Target, an acyl-CoA N-acyltransferase from Vibrio nigripulchritudo (possibly one domain of it): MKFRLIKPEHDDFRFHCEQLKTAFANAVDPKTEFEEMRDAVQAQRASFYHLSGKGFSVRFVGQVRDKDYFVWALTGKGIIDATLKGIIPTVKACGYESITYGTYRKGMRRILSGLGFQSIQYQREAVATFHRLEV
Starting binder, a minibinder of 71 residues: DSPLSSDGAEIEVRLYREGDENVLEVTIKDKKGNKLTFRFVAEAGDSDYFHFQFILRRLMKKNKNVRLIIE

Structure prediction before any mutation:
Amino acid sequence: MKFRLIKPEHDDFRFHCEQLKTAFANAVDPKTEFEEMRDAVQAQRASFYHLSGKGFSVRFVGQVRDKDYFVWALTGKGIIDATLKGIIPTVKACGYESITYGTYRKGMRRILSGLGFQSIQYQREAVATFHRLEV
Amino acid sequence: DSPLSSDGAEIEVRLYREGDENVLEVTIKDKKGNKLTFRFVAEAGDSDYFHFQFILRRLMKKNKNVRLIIE
């Protein structure tokens, strides 16, 4: 599998950012939250990857938050396999204690729980809940 | 497809260039022989050195058996 770094100076940066917009569709202010994420990537405060492998192709933006890796946005095809086979093992190998993520719906948490990956909710906002998965 | 064990895992890190891309390739092999290989790929430029150095430093800090190969 491959984690291609999406660089702000590349011609395809805008195209890759457009593919991420659906991750914010249920936010209170989708445009503002998308622009905050994009600005963070441009300032190198967050890293943007295209993760591809057998049966999956996803885009995600993440941030280092002390011992945690925060997945800010994740979208694409085969998200479950990309998470189980790519993101979780790689974040663990890099020595993070957890993956944290926000969600507007319970689907990802339920799927991960059913596969033995329990997340603990640590925060609630108006439209989203935030979860911590130890790795 | 098997979950990797962290105890006694061997980690090989290869740094190489393939065309106009820099590649940091990580192979993890546990004591049971389960293997995971993944690649960080970046078009060559100034920002990729920072990302690759950060990733490599974390791998080496957290793992006891890291072999580094620069090609």
């Amino acid at each position: 599998m491959k984690f291609r770094l999406i660089k702000p100076e590349h011609d395809d940066f805008r195209f890759h950012c457009e593919q991420l917009k659906t991750a914010f569709a249920n936010a209170v202010d989708p445009k503002t939250e998308f622009e905050e994420m994009r600005d963070a990537v441009q300032a190198q405060r967050a890293s943007f990857y295209h993760l591809s492998g057998k049966g999956f192709s996803v885009r995600f933006v993440g941030q280092v938050r002390d011992k945690d890796y925060f997945v800010w946005a994740l979208t694409g095809k085969g998200i479950i396999d990309a998470t189980l086979k790519g993101i979780i093992p790689t974040v663990k190998a890099c020595g993070y204690e957890s993956i944290t993520y926000g969600t507007y719906r319970k689907g990802m948490r339920r799927i991960l729980s059913g596969l033995g990956f329990q997340s603990i909710q640590y925060q609630r906002e108006a439209v989203a809940t935030f979860h911590r998965l130890e790795v | 497809d098997s979950p990797l064990s962290s105890d006694g895992a061997e980690i090989e890190v290869r740094l190489y260039r393939e065309g106009d891309e820099n590649v940091l390739e990580v192979t993890i092999k546990d004591k049971k022989g389960n293997k995971l290989t993944f690649r960080f790929v970046a078009e060559a430029g100034d920002s990729d050195y920072f990302h690759f150095q950060f990733i490599l430093r974390r791998l080496m800090k957290k793992n006891k058996n890291v072999r580094l190969i620069i090609e």

Enzymes of this family transfer an acyl group from coenzyme A to an amine. The site lay on two neighbouring parts of the target. The first was its N-terminal strand, M1 to L5, with K7 and H10 in the loop beyond and Y49 and V64 on adjacent strands. The second was a helix running from K85 to C94, which ended in a short loop at G95 and Y96. The binder's third strand lay along the target's first, with the backbones of binder R39 and V41 hydrogen-bonded to those of target M1, F3 and L5. Binder L36, F38 and F40 offered greasy side chains to M1, F3, P89, T90 and Y49, while binder E21 formed a salt bridge with target R4. The binder's helix covered the second part: R58 and L59 met the end of the target helix, and N63, just past the binder's helix, reached the backbone of A93. Everything said here about structure and effect is what a prediction model leads one to expect, and real binding may differ.

The first round made two changes to the starting design, E21R + R58E, and the pair was predicted to diminish binding. E21, on the binder's second strand, had paired with target R4; R58, on its helix, had hydrogen-bonded through its side chain to the backbone of C94 and lain against C94 and Y96. Neither new side chain was placed with confidence. Both changes reversed a charge, and R21 would have set positive against positive at R4, a likely part of the loss, although the two effects could not be separated. The starting design was kept.

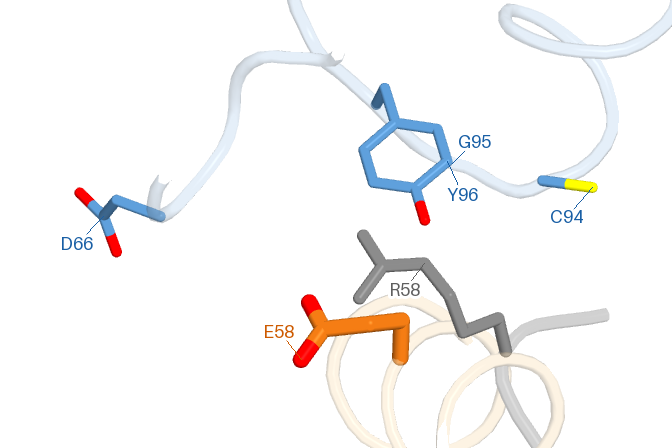
Close-up of R58E beside target residues D66, C94, G95 and Y96, with the old side chain in gray, the new one in orange and the target in blue. The close-ups each come from a single predicted structure, whose polar contacts are dashed; the text follows the consensus of the predictions, so the two can differ.

The second round made a single change, N63Q, in the loop after the binder's helix. It ranked worse than the best design so far, which was still the starting one. The side chain of N63 had hydrogen-bonded to the backbone of target A93, whereas Q63 had no reliable position in the model. Glutamine carries the same amide on a longer, more flexible arm, which may have made that contact harder to hold.

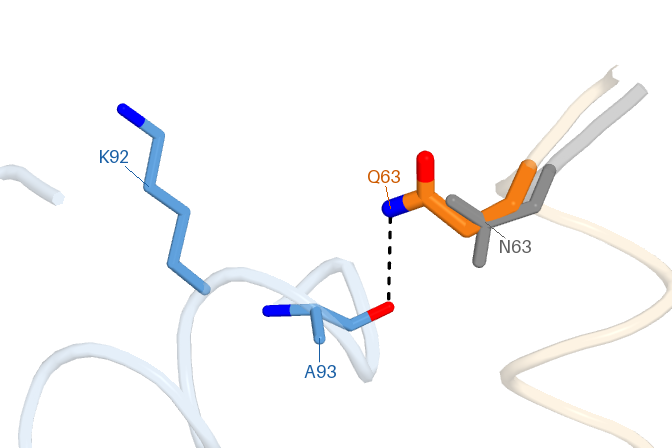
Close-up of N63Q beside target residues K92 and A93.

The third round changed a residue near the binder's N-terminus, S6F. It was predicted to boost binding, and F6 was carried forward. S6 sat in a loop and had no lasting contact with the target; F6 lay against K92 and A93, near the end of the target helix. As this was the only change, the gain belonged to it. A large aromatic ring probably covered surface that the small, polar serine had left open.

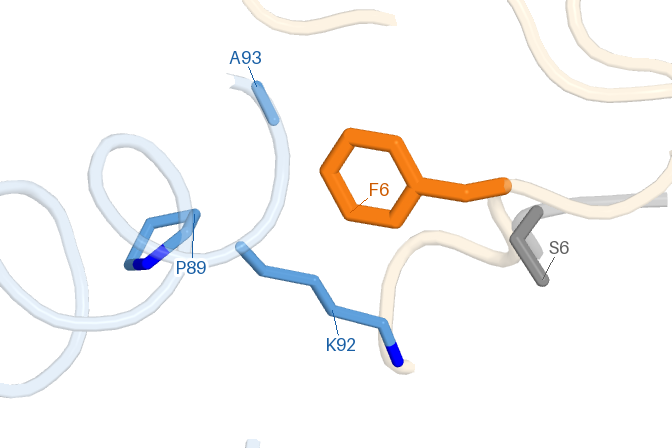
Close-up of S6F beside target residues P89, K92 and A93.

The fourth round paired F38S, on the binder's third strand, with F54T, on its helix. The variant scored far below the best design so far, and neither change was kept. F38 had been in contact with target M1, F3 and T90, and F54 with V64; neither replacement had a dependable pose. Both changes swapped a large aromatic side chain for a small, polar one, so a loss of greasy contact is the likely reason, but how much each position contributed remained unknown.

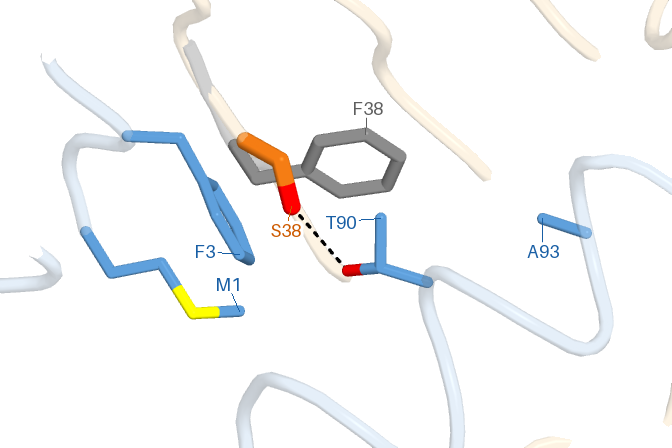
Close-up of F38S beside target residues M1, F3, T90 and A93.

The fifth round joined E25K, on the binder's second strand, to N63H, at the loop position already visited. Together they were predicted to be helpful, and both were carried forward. Residue 25 made no steady contact with the target either before or after. H63 kept the side-chain hydrogen bond to the backbone of A93 that N63 had made, while elsewhere binder H51 lost a hydrogen bond to target Y49. The contacts therefore did not account for the gain, and neither change could be given the credit.

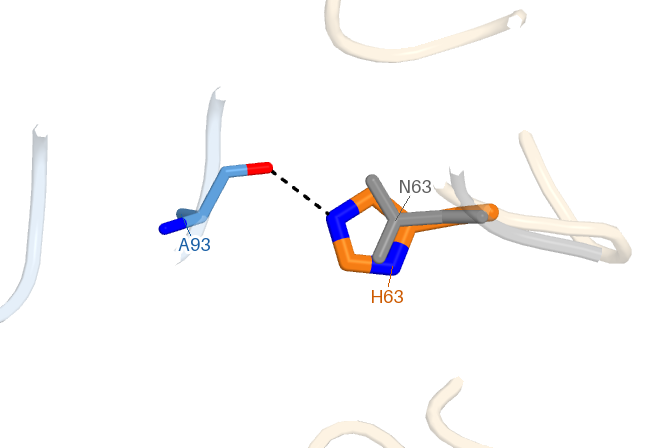
Close-up of N63H beside target residue A93.

The sixth round changed E43K, at the end of the binder's third strand. It ranked level with the best design so far, which was left as it was. By this stage E43 was modelled in a salt bridge with target R4 and a side-chain hydrogen bond to H10. K43 lost both, yet its backbone still bonded to K7 and its side chain still lay against H10. Those surviving contacts may be why even a reversed charge was predicted to be harmless.

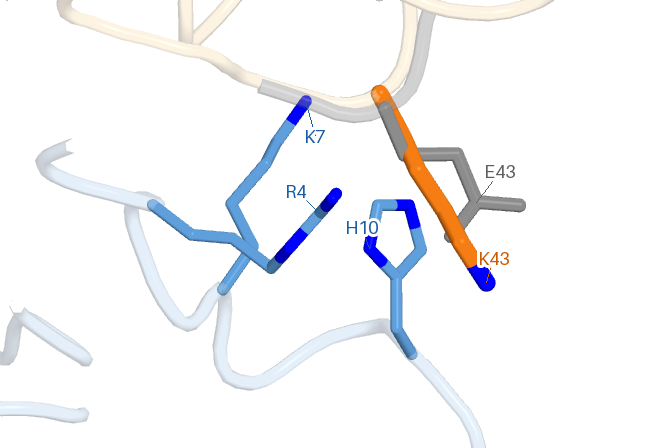
Close-up of E43K beside target residues R4, K7 and H10.

The seventh round put a different residue at the same position and added a change on the helix, E43T + R58P. The pair was predicted to be very harmful and was dropped. T43 behaved much as K43 had, keeping the backbone bond to K7 and the contact with H10. P58 still touched C94 and Y96 but could no longer hydrogen-bond to the backbone of C94. Proline also tends to disrupt a helix, so R58P was the more probable source of the damage, though this round did not isolate it.

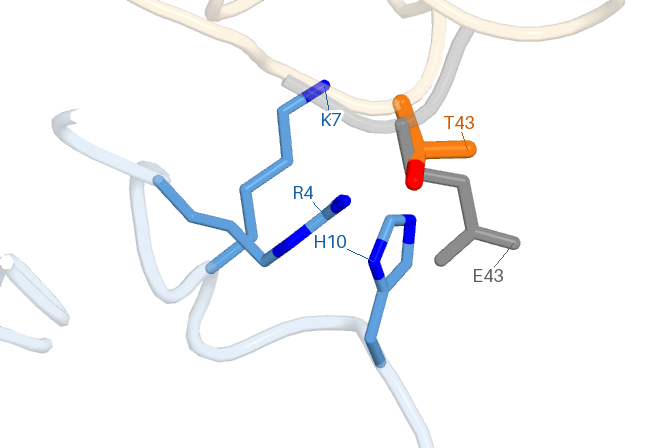
Close-up of E43T beside target residues R4, K7 and H10.

The eighth round made one change on the binder's third strand, L36Q. It was expected to reduce affinity, and L36 stayed. L36 had rested against target P89, while Q36 instead hydrogen-bonded to the backbone of K85. Around it, binder F38 gained contact with P89 and binder F40 lost its contact with Y49. A polar side chain seems a poor exchange for a greasy one beside proline, even with a new hydrogen bond in return.

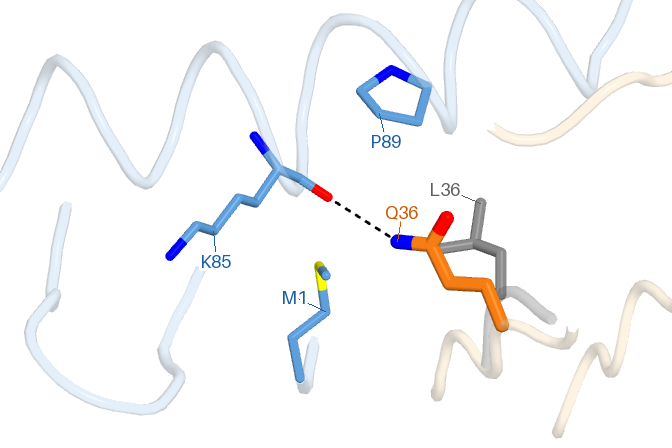
Close-up of L36Q beside target residues M1, K85 and P89.

The ninth round changed two positions on the binder's helix, D48Q + R58I, and ranked far worse than the best design so far, which was retained. D48 had made only slight contact with target K7, while R58 still held the backbone of C94 and lay over C94 and Y96. Neither Q48 nor I58 was confidently placed. Isoleucine cannot form the hydrogen bond that arginine made, which probably mattered, but the share owed to D48Q stayed open.

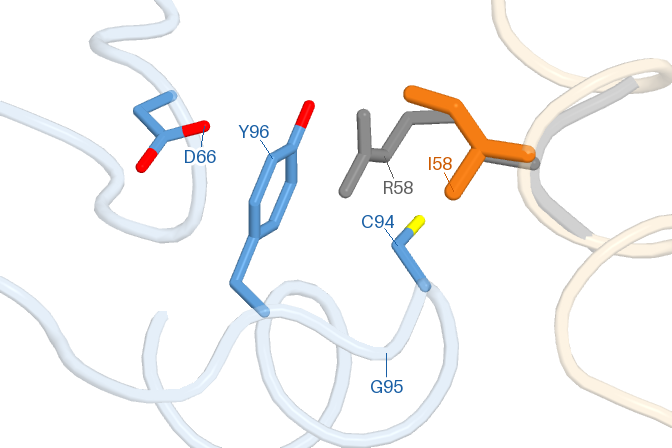
Close-up of R58I beside target residues D66, C94, G95 and Y96.

The tenth round changed R58Y alone. The prediction was again a large drop in binding, and R58 was kept. Y58 still lay against target C94 and Y96, but the side-chain hydrogen bond to the backbone of C94 was gone. With no second change to share the blame, this round tied a heavy loss to position 58 itself. Contact from an aromatic ring was apparently no substitute for what the arginine supplied.

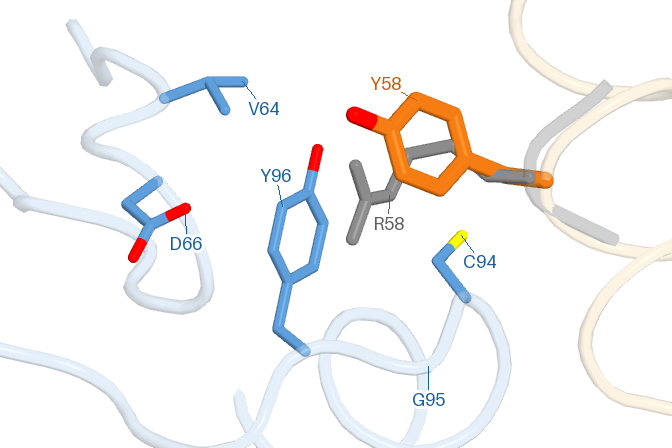
Close-up of R58Y beside target residues V64, D66, C94, G95 and Y96.

The eleventh round combined R39E, on the binder's third strand, with S47R, on its helix. The pair ranked better, and both changes became part of the best design so far. E39 kept the backbone hydrogen bonds to target M1 and F3 that R39 had made. S47 had hydrogen-bonded to target E9; R47 lay against Q44 instead, and nearby H51 regained its hydrogen bond to Y49 and packed against it. The longer side chain at 47 may have added useful contact, but the two changes were never tested apart.

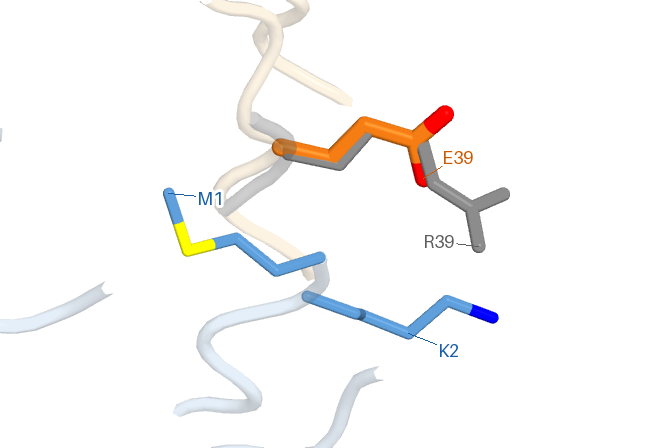
Close-up of R39E beside target residues M1 and K2.

The twelfth round made two changes near the end of the binder's helix, L59I + H63F. Predicted binding was essentially unchanged, and the best design so far stood. I59 kept the contact with target C94 that L59 had made. F63 lost the hydrogen bond to the backbone of A93 but lay against A93 instead. Leucine and isoleucine are similar in size and greasiness, and the new contact at 63 may have made up for the lost bond.

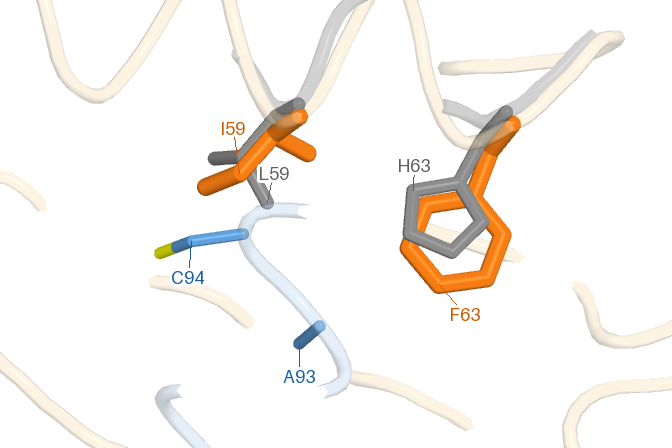
Close-up of L59I and H63F beside target residues A93 and C94.

The thirteenth round changed two neighbours in the middle of the binder's third strand, F40K + V41A. It scored far below the best design so far, and both original residues stayed. F40 had been in contact with target F3, Y49 and T90; V41 had touched K2 and R4, while its backbone bonded to those of F3 and L5. Neither replacement had a trustworthy pose. Putting a charged lysine where an aromatic ring had met greasy surface was probably costly, though V41A may have contributed.

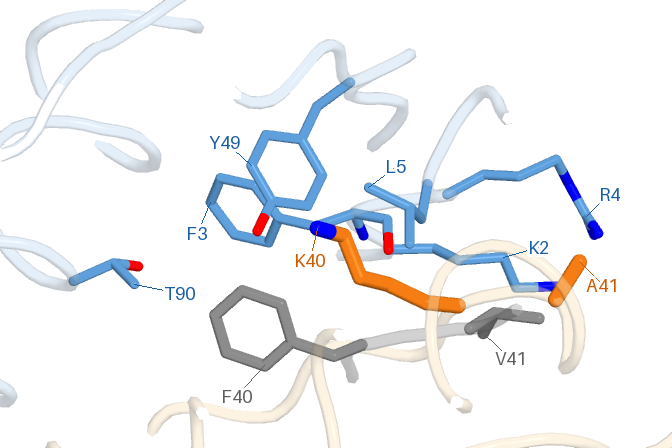
Close-up of F40K and V41A, laid onto the earlier design's pose, beside target residues K2, F3, R4, L5, Y49 and T90.

The fourteenth round made two changes on the binder's helix, R47W + R58V, and was predicted to diminish binding severely. Neither was kept. W47 touched more of the target than R47 had, reaching L5 and K7 as well as Q44, and D48 gained contact with K7. Against that, V58 kept only its contact with C94, and H51 and F54 lost theirs with Y49 and V64. The missing hydrogen bond at 58 was a likely cause; whether W47 helped or hurt could not be told.

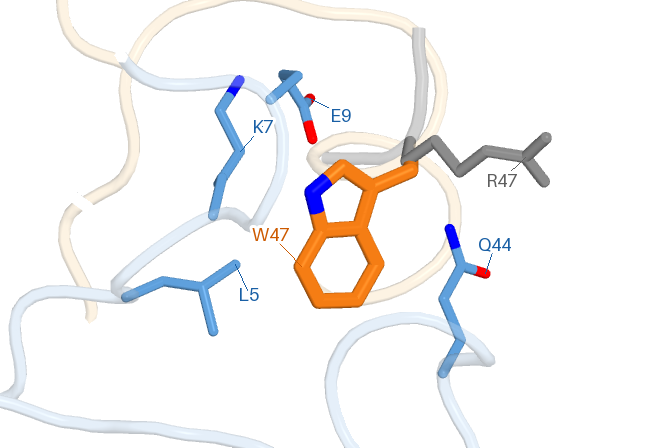
Close-up of R47W beside target residues L5, K7, E9 and Q44.

The fifteenth round joined E21W, on the binder's second strand, to R58Y. It too ranked far worse, and the best design so far was unchanged. W21 lay against target R4 in place of the salt bridge that E21 had made, and E43 took up a salt bridge with R4. Y58 touched only C94 and again lacked the hydrogen bond. Since R58Y alone had already been predicted to be very harmful, the result said little about tryptophan at 21.

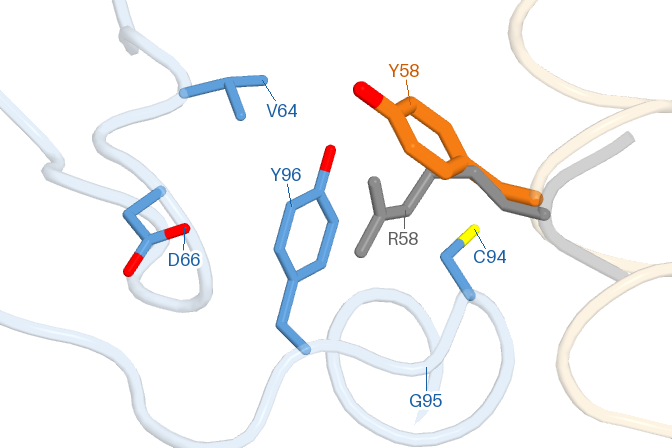
Close-up of R58Y, from the variant that also carried E21W, beside target residues V64, D66, C94, G95 and Y96.

The sixteenth round changed E43L alone. It was predicted to make no real difference, so E43 remained. L43 gave up the side-chain hydrogen bond to target H10 but kept contact with it, and its backbone still bonded to K7. As with lysine at this position, the contacts that survived may have been enough.

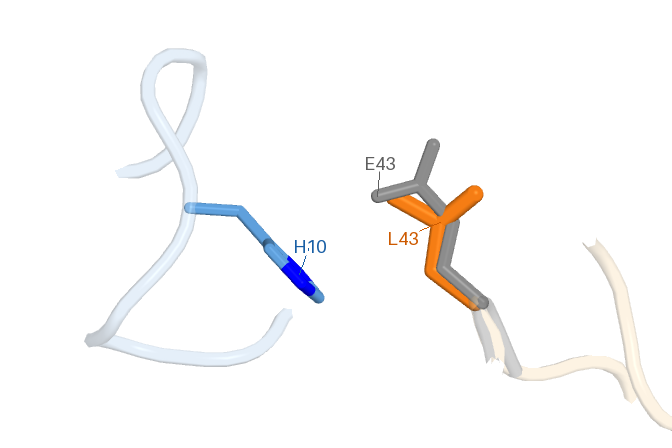
Close-up of E43L beside target residue H10.

The rounds ended there. The overall best was the design from the eleventh round, which carried S6F, E25K, R39E, S47R and N63H and was predicted to bind far better than the start.

Final design: DSPLSFDGAEIEVRLYREGDENVLKVTIKDKKGNKLTFEFVAEAGDRDYFHFQFILRRLMKKHKNVRLIIE

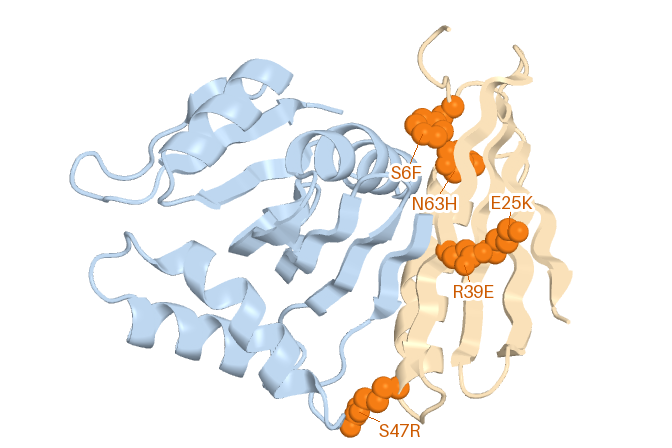
The whole final complex, with the target in pale blue, the binder in pale orange and the side chains that differ from the start as orange spheres.

Taken together, the predictions favor a binder that runs a strand along the target's M1 to L5 and sets a helix against the end of the target helix at A93 and C94. Position 58 stood out most clearly. It wants arginine, whose side chain bonds to the backbone of C94; tyrosine alone was heavily penalized, and glutamate, proline, isoleucine and valine all appeared in variants that lost. The strand wants greasy side chains: leucine at 36, where glutamine alone did worse, and probably phenylalanine at 38 and 40, though their replacements were tested only alongside other changes. Phenylalanine at 6 is favored for covering K92 and A93. At 63, histidine came with a gain and phenylalanine did no harm beside L59I, whereas glutamine is best avoided. Glutamate at 21 suits the positive R4, but its replacements were never tested apart from changes at 58. Position 43 is forgiving, since lysine and leucine each ranked level with glutamate. Glutamate at 39 and arginine at 47 are favored as a pair, with their separate shares unknown.